The surface this binder covered was a stretch of beta strands and their neighbouring loops, where several lysines lay among aromatic and aliphatic side chains. It belonged to a TIGR02450 family Trp-rich protein from Prochlorococcus, and the sequence used may be a single domain of that protein.

Target sequence: MKWPPTLCWTAPKTINGNRHFQVKAYGGKNEDRWVDIFPTKNKKDIKRISWAKLKSEWTTGWLRLPKDKV

The binder was a nanobody (VHH), which began as: QVQLQESGGGLVQAGGSLRLSCAASGRTGSLKLSGWYRQAPGKEREFVATINWNGGTDYADSVKGRFTISRDNAKNTVYLQMNSLKPEDTAVYYCAADTFDITPSEDVFILFDYWGQGTQVTVSS

Modelled complex:
């Protein structure tokens, strides 16, 4: 997975009712690279994740989820 | 919920100066970050300058020493003073703003929520 990050991500599991996230900002160098993400449903809830964790544990894009998504 | 409007663009001779303005309206009290970007024909939009709510600024290397970003909080307006203009500065200039509080730089890339419509700056030789 190459830098810079793609804009859309799916979490490996539900986080506070959310699976789909967007990138707000990114920066840093080498192992200190970071990405700020927010759930698509709440753009004020911005959290920082290391690039290493994002690229290794999360999936790019917004995966299709089951219809009963709450 | 926030509208941005640029003004002050135009035609100027190389070596000249222009001052761009970006007036913000709507729910402006939550804005933490403002910036200027530019796009020349056939090129990608590029970072020019940012200013945060604390007054911290950052600039692209290509404009350092020639351009100054500033803000007037009473008028909800951000300015870009452009001096020693070169033909390479010819572009559409966009202002951008966001409620997100991050220190901008050439090594920090921010996906701004609010954008103006752009103002043309043309620098003739």
């Amino acid at each position: 997975m190459k830098w810079p990050p793609t804009l859309c991500w799916t979490a490996p599991k539900t986080i506070n009712g959310n699976r789909h996230f967007q990138v707000k900002a990114y920066g840093g160098k080498n192992e200190d690279r970071w990405v700020d993400i927010f759930p698509t449903k709440n753009k004020k809830d911005i959290k920082r994740i290391s690039w290493a964790k994002l690229k290794s544990e999360w999936t790019t894009g917004w995966l299709r989820l089951p219809k009963d998504k709450v | 919920q926030v509208q941005l409007q640029e003004s002050g663009g135009g035609l100027v001779q190389a070596g000249g100066s222009l001052r761009l303005s970006c007036a913000a309206s709507g729910r402006t009290g939550s804005l933490k970050l403002s910036g200027w970007y530019r796009q020349a024909p056939g090129k990608e939009r590029e970072f020019v300058a940012t200013i945060n709510w604390n007054g911290g600024t950052d600039y692209a290397d290509s404009v350092k020493g020639r351009f100054t970003i500033s803000r007037d909080n009473a008028k909800n307006t951000v300015y870009l003073q452009m001096n020693s203009l070169k033909p390479e500065d010819t572009a559409v200039y966009y202002c951008a703003a966001d409620t997100f509080d991050i220190t901008p730089s050439e090594d920090v890339f921010i996906l701004f929520d609010y954008w103006g419509q752009g103002t043309q700056v043309t620098v003739s030789s």

All structures here were modelled, so every effect on binding is a prediction rather than a measurement. Residues are numbered sequentially along each chain, not by an antibody scheme.

At the start, the nanobody met the target through CDR3, its third variable loop. Binder residues Phe109 and Leu111 made main-chain hydrogen bonds with a target strand, Asp98 and Asp113 formed salt bridges, and Phe100, Ile102 and Val108 added nonpolar contacts. Each trial altered the best design so far, called the incumbent, and was judged against it. Changes were carried forward only when they improved the prediction.

Trial 1 made the change N52S in CDR2, where the binder's Asn52 had no consistent contact with the target. The variant was predicted to bind about as well as the incumbent. Ser52 also stayed clear of the target, so exchanging one small polar side chain for another probably left the interface undisturbed.

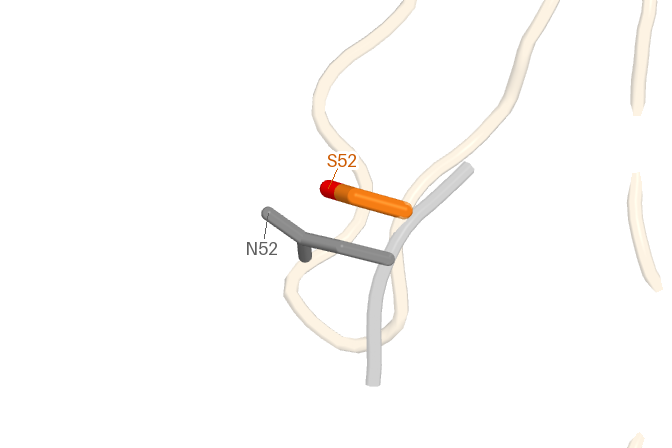
N52S, with no target residue near enough to draw; close-ups show the old side chain in gray, the new one in orange and target residues in blue. In every panel, a dashed line is a polar contact in that particular model; some don't hold up in repeat predictions, and the text doesn't count them.

Trial 2 introduced L111D. The leucine rested against target Leu7, Val23 and Lys24, and its backbone was hydrogen-bonded to that lysine. Predicted binding was essentially unchanged. Aspartate gave up the nonpolar contacts but kept the hydrogen bonds, which suggested that the main chain mattered more here than the side chain. A negative charge near a lysine may also have offset the lost packing.

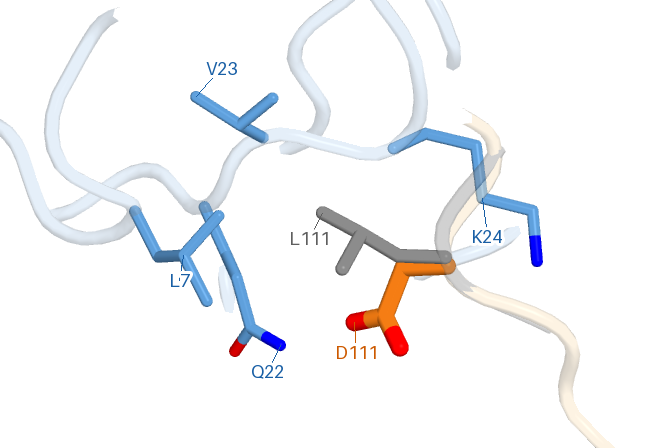
L111D beside target Leu7, Gln22, Val23 and Lys24.

Trial 3 combined D98E, I110L and F112Y. The binder's Asp98 formed a salt bridge with target Lys24, while its Ile110 grazed target Lys24 and Ala25 and its Phe112 just reached the same lysine. This design was predicted to bind far worse, and it could not be placed reliably on the target. Each change was chemically conservative, but the trial could not show which of them did the damage.

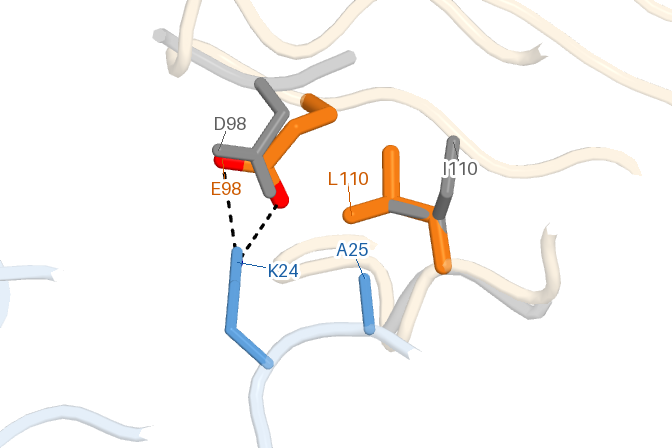
I110L and D98E with target Lys24 and Ala25.

In trial 4 the changes were I102V, D107T and F109L. The isoleucine leaned on target Trp34, the aspartate skimmed target Tyr26 through Lys29, and the phenylalanine lay against target Tyr26 while pairing with its backbone. The combination was predicted to bind worse.

The new leucine preserved the phenylalanine's contacts, and the threonine reached target Trp34, but the valine only brushed target Ala25, Asp36 and Arg48. Binder Val108 moved from target Trp34 to Tyr26, and binder Leu111 lost its packing with target Val23 and Lys24. New backbone hydrogen bonds from binder Glu106 and Val108 apparently did not repay the cost of rearranging the loop.

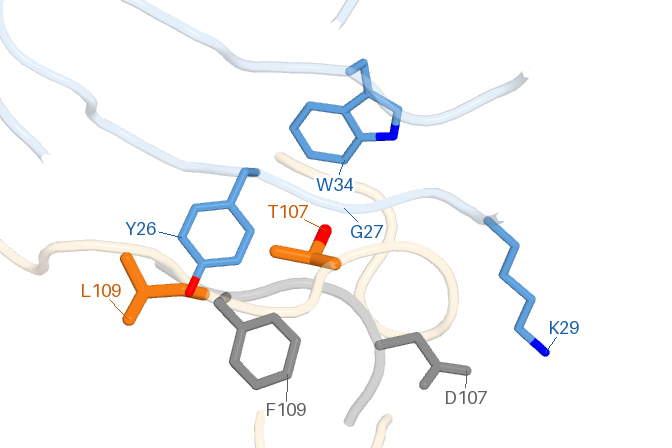
F109L and D107T with target Tyr26, Gly27, Lys29 and Trp34.

Trial 5 tested L111P, replacing the leucine that touched target Leu7, Val23 and Lys24 and bonded to the lysine through its backbone. The proline variant was predicted to bind far worse, and no dependable bound arrangement emerged. Proline has no amide hydrogen to donate, and its ring restricts the backbone. Since aspartate had been tolerated here, disrupted main-chain pairing was a likelier cause than loss of the leucine side chain.

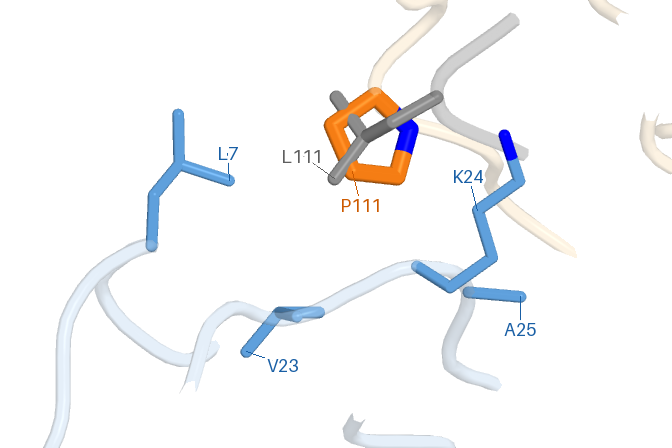
L111P with target Leu7, Val23, Lys24 and Ala25.

Trial 6 made I110Y, at an isoleucine in only glancing contact with target Lys24 and Ala25. The design was predicted to bind much worse, and its position on the target became uncertain. Such light contacts did not explain so large a loss. One possibility was that the beta-branched isoleucine helped hold this part of CDR3 in an extended shape.

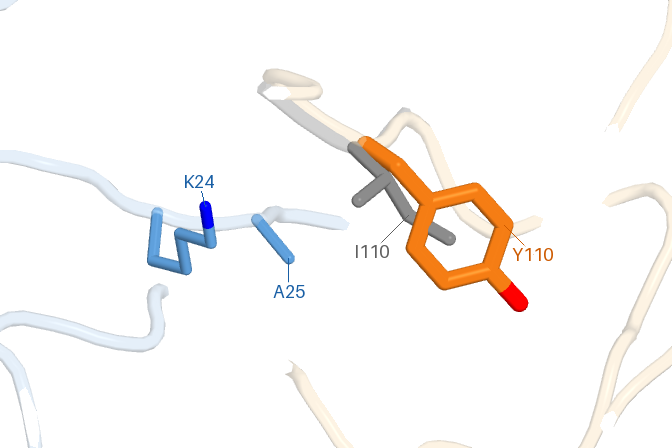
I110Y near target Lys24 and Ala25.

With D113G, trial 7 replaced the aspartate that formed salt bridges to target Lys24 and Lys43. The result was predicted to bind worse. Glycine kept only a faint contact with target Lys24, and the simplest inference was that these lysines favored having a carboxylate within reach.

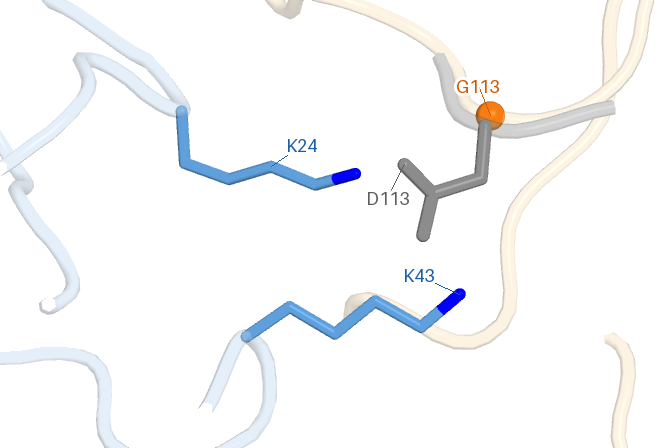
D113G with target Lys24 and Lys43.

Trial 8 made F112W, at a phenylalanine that only just reached target Lys24. This variant was predicted to bind better and became the incumbent. The tryptophan had no persistent contact with the target, although binder Phe100 now also lay against target Ala25. The benefit was therefore probably indirect, perhaps because the larger ring supported a favorable shape of the loop.

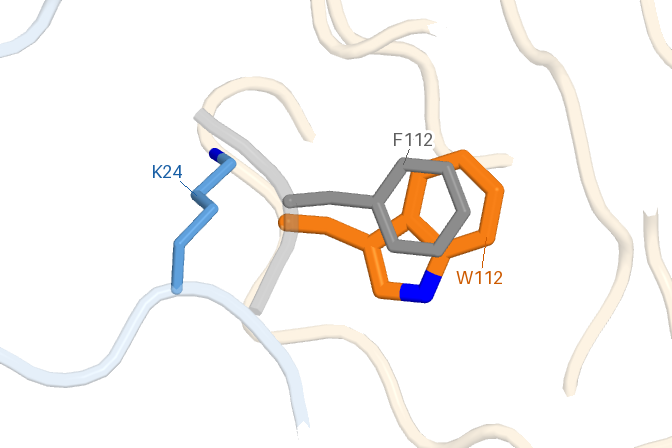
F112W with target Lys24.

Trial 9 applied F100Y, S105G and L111P to the design carrying F112W. The phenylalanine sat against target Lys24, Ala25, Asp36 and Ile46, the serine made no regular contact, and the leucine retained its packing and its backbone bonds to target Lys24. Together the changes gave a design predicted to bind far worse, with no trustworthy placement. Proline was the obvious suspect, given its effect alone, and it could have masked whatever the other changes did.

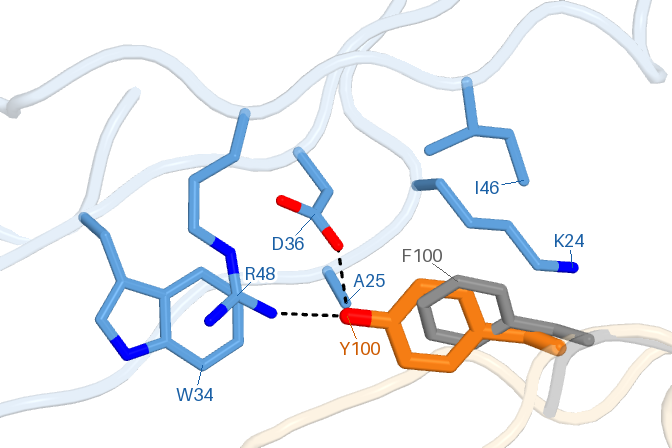
F100Y among target Lys24, Ala25, Trp34, Asp36, Ile46 and Arg48.

In trial 10, D113Y exchanged the aspartate that bridged target Lys24 and Lys43. The nanobody was then predicted to bind far worse. Tyrosine lay against the same lysines but could form no salt bridge. As with glycine, the missing charge was a likely cause, and fitting a bulky ring there may have added a further cost.

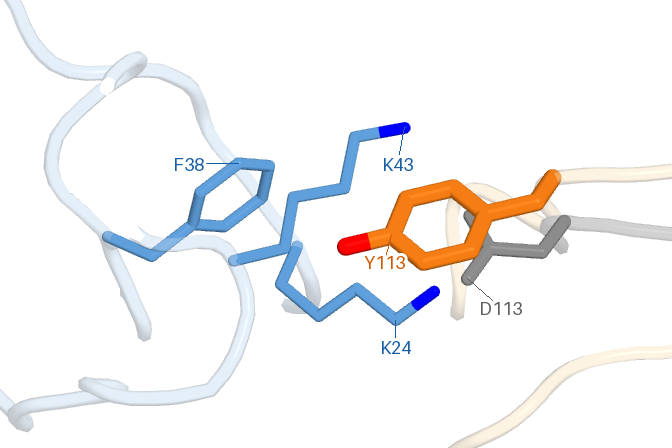
D113Y with target Lys24, Phe38 and Lys43.

Trial 11 made D98W at the other binder aspartate paired with target Lys24. The variant was predicted to bind much worse, and the nanobody shifted on the target. Binder Trp98 and Leu33 met target Leu7, and the binder's framework residues Tyr37 and Phe47 met target Trp62. Meanwhile, binder Phe100 came away from target Lys24, Ala25 and Ile46. Replacing a small charged anchor with a large ring seemed to have traded the original fit for a poorer one.

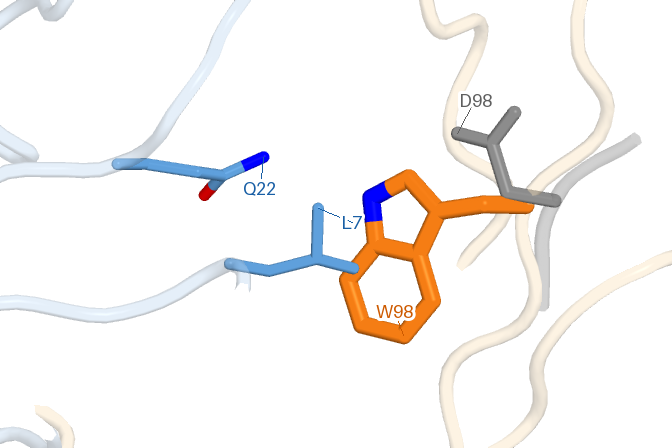
D98W with target Leu7 and Gln22, the old binder superimposed on the new pose.

Trial 12 brought together F100S, I102L and D107R. The phenylalanine covered target Lys24, Ala25, Asp36 and Ile46, and the isoleucine touched target Trp34. In this incumbent, the aspartate shared a backbone hydrogen bond with target Gly28 and lay against target Lys29 in a salt bridge. The design was predicted to bind neither better nor worse, so the incumbent stayed.

The serine and arginine made only marginal contacts, while the leucine settled against target Lys24. That may have offered some compensation, but the contacts did not really explain why so much could be lost without penalty.

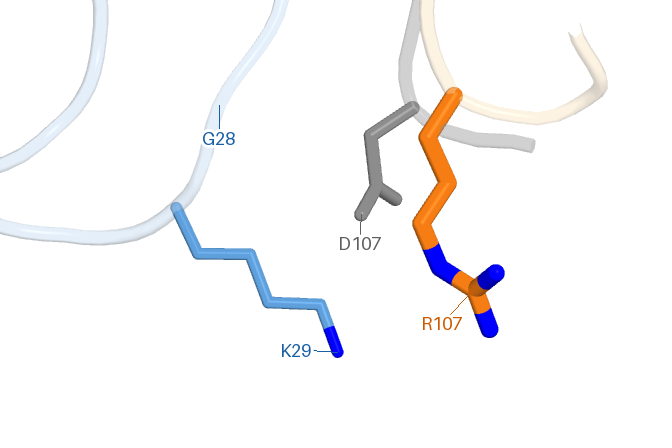
D107R beside target Gly28 and Lys29.

Trial 13 combined I102D, L111Q and D113E. The isoleucine had contacted target Trp34, the leucine target Leu7, Val23 and Lys24, and the aspartate target Lys24 and Lys43. This variant was predicted to bind far worse.

Binder Asp102 made no lasting contact, and binder Gln111 kept the backbone bonds but lost target Val23. The longer Glu113 of the binder bridged only to target Lys43, and the backbone bond from binder Asp107 to target Gly28 disappeared. Several losses may have added up, and none could be singled out.

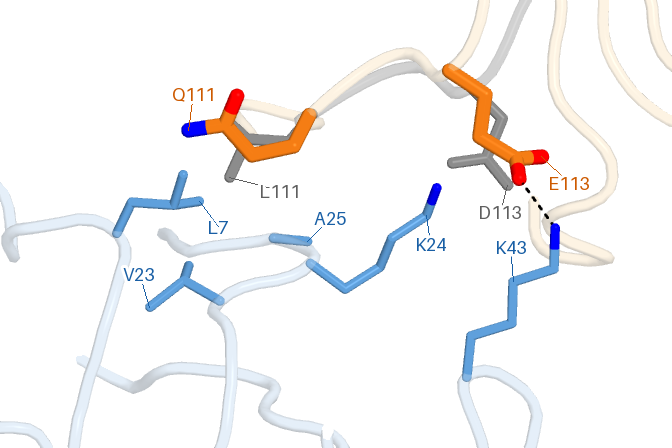
L111Q and D113E with target Leu7, Val23, Lys24, Ala25 and Lys43.

Trial 14 tested F100Y alone, at the ring lying against target Lys24, Ala25, Asp36 and Ile46. Predicted to bind better, this design became the incumbent, now carrying F112W and F100Y. Tyrosine preserved the ring's contacts and added a hydrogen bond to target Asp36. Its hydroxyl probably supplied a partner for the carboxylate that phenylalanine could not. The same change had been present in trial 9, so a poor combination had concealed a useful member.

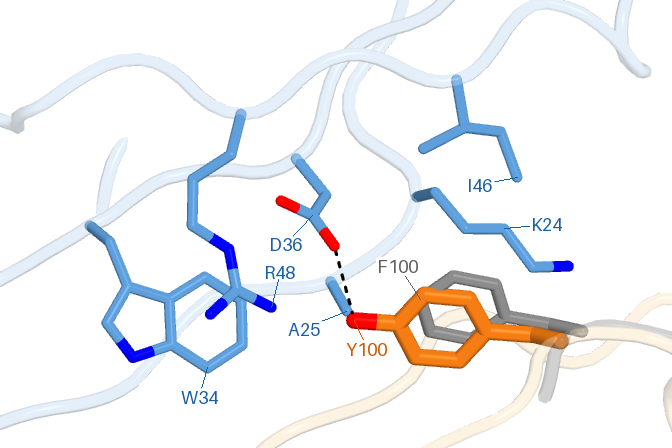
F100Y with target Lys24, Ala25, Trp34, Asp36, Ile46 and Arg48.

Trial 15 made L111P in the new incumbent, whose leucine still touched target Leu7, Val23 and Lys24 and paired with the lysine's backbone. Once more the variant was predicted to bind far worse and had no reliable placement. The gains elsewhere evidently could not make up for what was probably a break in strand pairing.

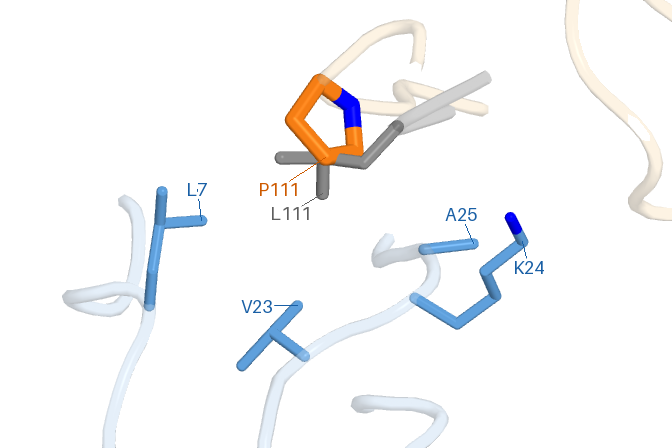
L111P beside target Leu7, Val23, Lys24 and Ala25.

In trial 16, I110Q replaced the isoleucine that lightly brushed target Lys24 and Ala25. The glutamine version was predicted to bind much worse. It made the same faint contacts, but binder Tyr100 lost its packing against target Ala25. Taken with I110Y, this suggested that the isoleucine helped organize the loop in a way that neither a large ring nor a flexible polar chain reproduced.

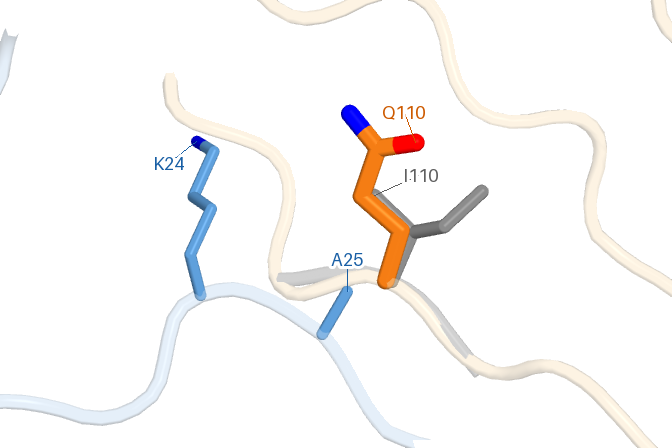
I110Q near target Lys24 and Ala25.

Trial 17 tested D107R by itself. The aspartate had a backbone hydrogen bond to target Gly28 and both packing and a salt bridge with target Lys29. With arginine, the nanobody was predicted to bind worse. Those interactions vanished, leaving a slight touch on target Tyr26. A positive side chain was plausibly repelled by the lysine that the aspartate had attracted.

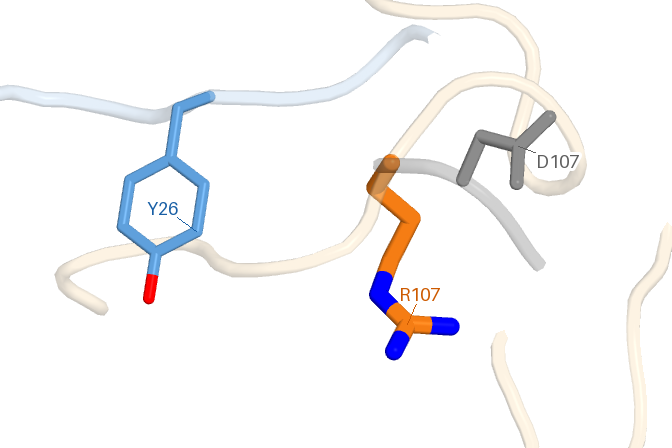
D107R with target Tyr26, the old binder superimposed on the new pose.

Trial 18 made Y100S, at the tyrosine that covered target Lys24, Ala25, Asp36 and Ile46 and hydrogen-bonded to the aspartate. The variant was predicted to bind worse. Serine scarcely reached target Lys24 and Ile46, and binder Ile102 left target Trp34 for Ala25 and Ile46, as though filling the vacancy. A hydroxyl was apparently of little use without the ring to provide reach and packing. This serine and the preceding arginine had both appeared in the neutral trial 12, but with I102L and against an earlier incumbent.

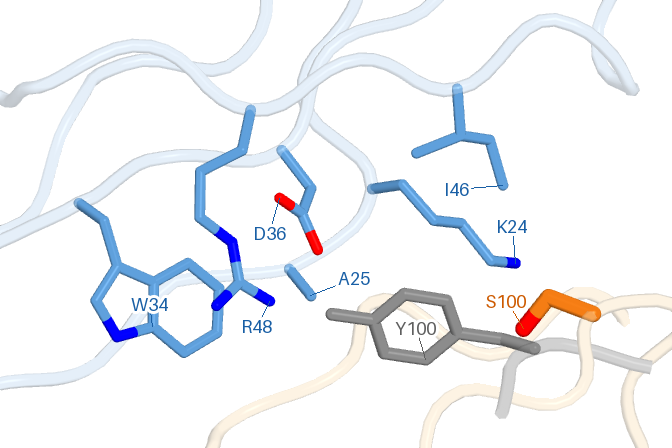
Y100S among target Lys24, Ala25, Trp34, Asp36, Ile46 and Arg48.

Trial 19 combined G29F, F109I and L111I. The glycine, in CDR1, had no stable contact with the target. The phenylalanine lay against target Tyr26 and the leucine against target Leu7, Val23 and Lys24, and each paired with that strand's backbone. The design was predicted to bind better and became the incumbent.

Binder Phe29 made no stable contact either. The new isoleucines kept the backbone hydrogen bonds and the packing, except with target Val23. Beta-branched residues favor extended conformations and might have steadied the strand, but the contacts did not explain the gain, and no single change could be credited.

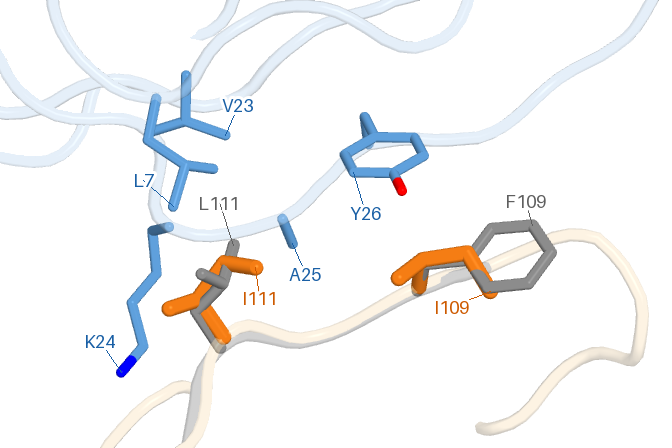
L111I and F109I with target Leu7, Val23, Lys24, Ala25 and Tyr26.

That design was the best overall, carrying G29F, F100Y, F109I, L111I and F112W. It was predicted to bind far better than the starting nanobody, and its interface was modelled with confidence.

Final sequence: QVQLQESGGGLVQAGGSLRLSCAASGRTFSLKLSGWYRQAPGKEREFVATINWNGGTDYADSVKGRFTISRDNAKNTVYLQMNSLKPEDTAVYYCAADTYDITPSEDVIIIWDYWGQGTQVTVSS

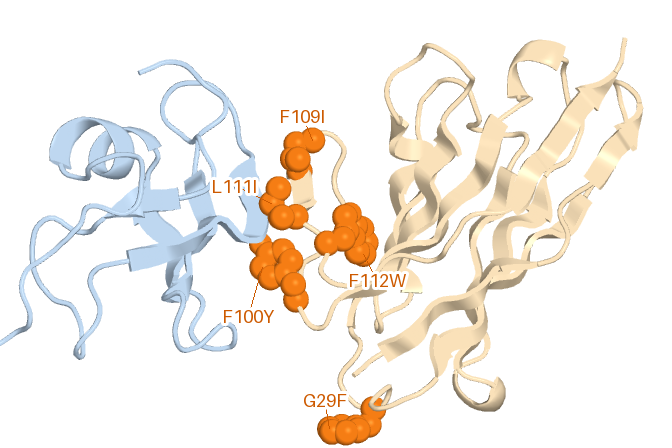
The whole final complex, with the target in pale blue, the binder in pale orange and side chains that differ from the start as orange spheres.

Against this target, the predictions favored a CDR3 that paired with the strand running from target Lys24 to Tyr26. Binder positions 109 and 111 supplied the backbone hydrogen bonds and allowed some variety of side chain, with isoleucine at both in the best design. Beside them, the binder did best with isoleucine at 110 and tryptophan at 112, probably for the shape of the loop, since neither had much contact with the target.

Around that strand, the predictions favored acidic side chains facing the lysines: binder Asp98 for target Lys24, binder Asp113 for target Lys24 and Lys43, and binder Asp107 for target Lys29. Binder Arg27 remained close to the like charge of target Lys44, a pairing no trial examined. Tyrosine suited binder position 100, where it combined ring packing with a hydrogen bond to target Asp36, while the binder's aliphatic Ile102 and Val108 covered target Trp34. The binder changes to avoid, by these predictions, were proline at 111, tyrosine or glutamine at 110, serine in place of Tyr100, arginine alone at 107, and loss of the aspartate at 98 or 113, especially to a bulky aromatic residue.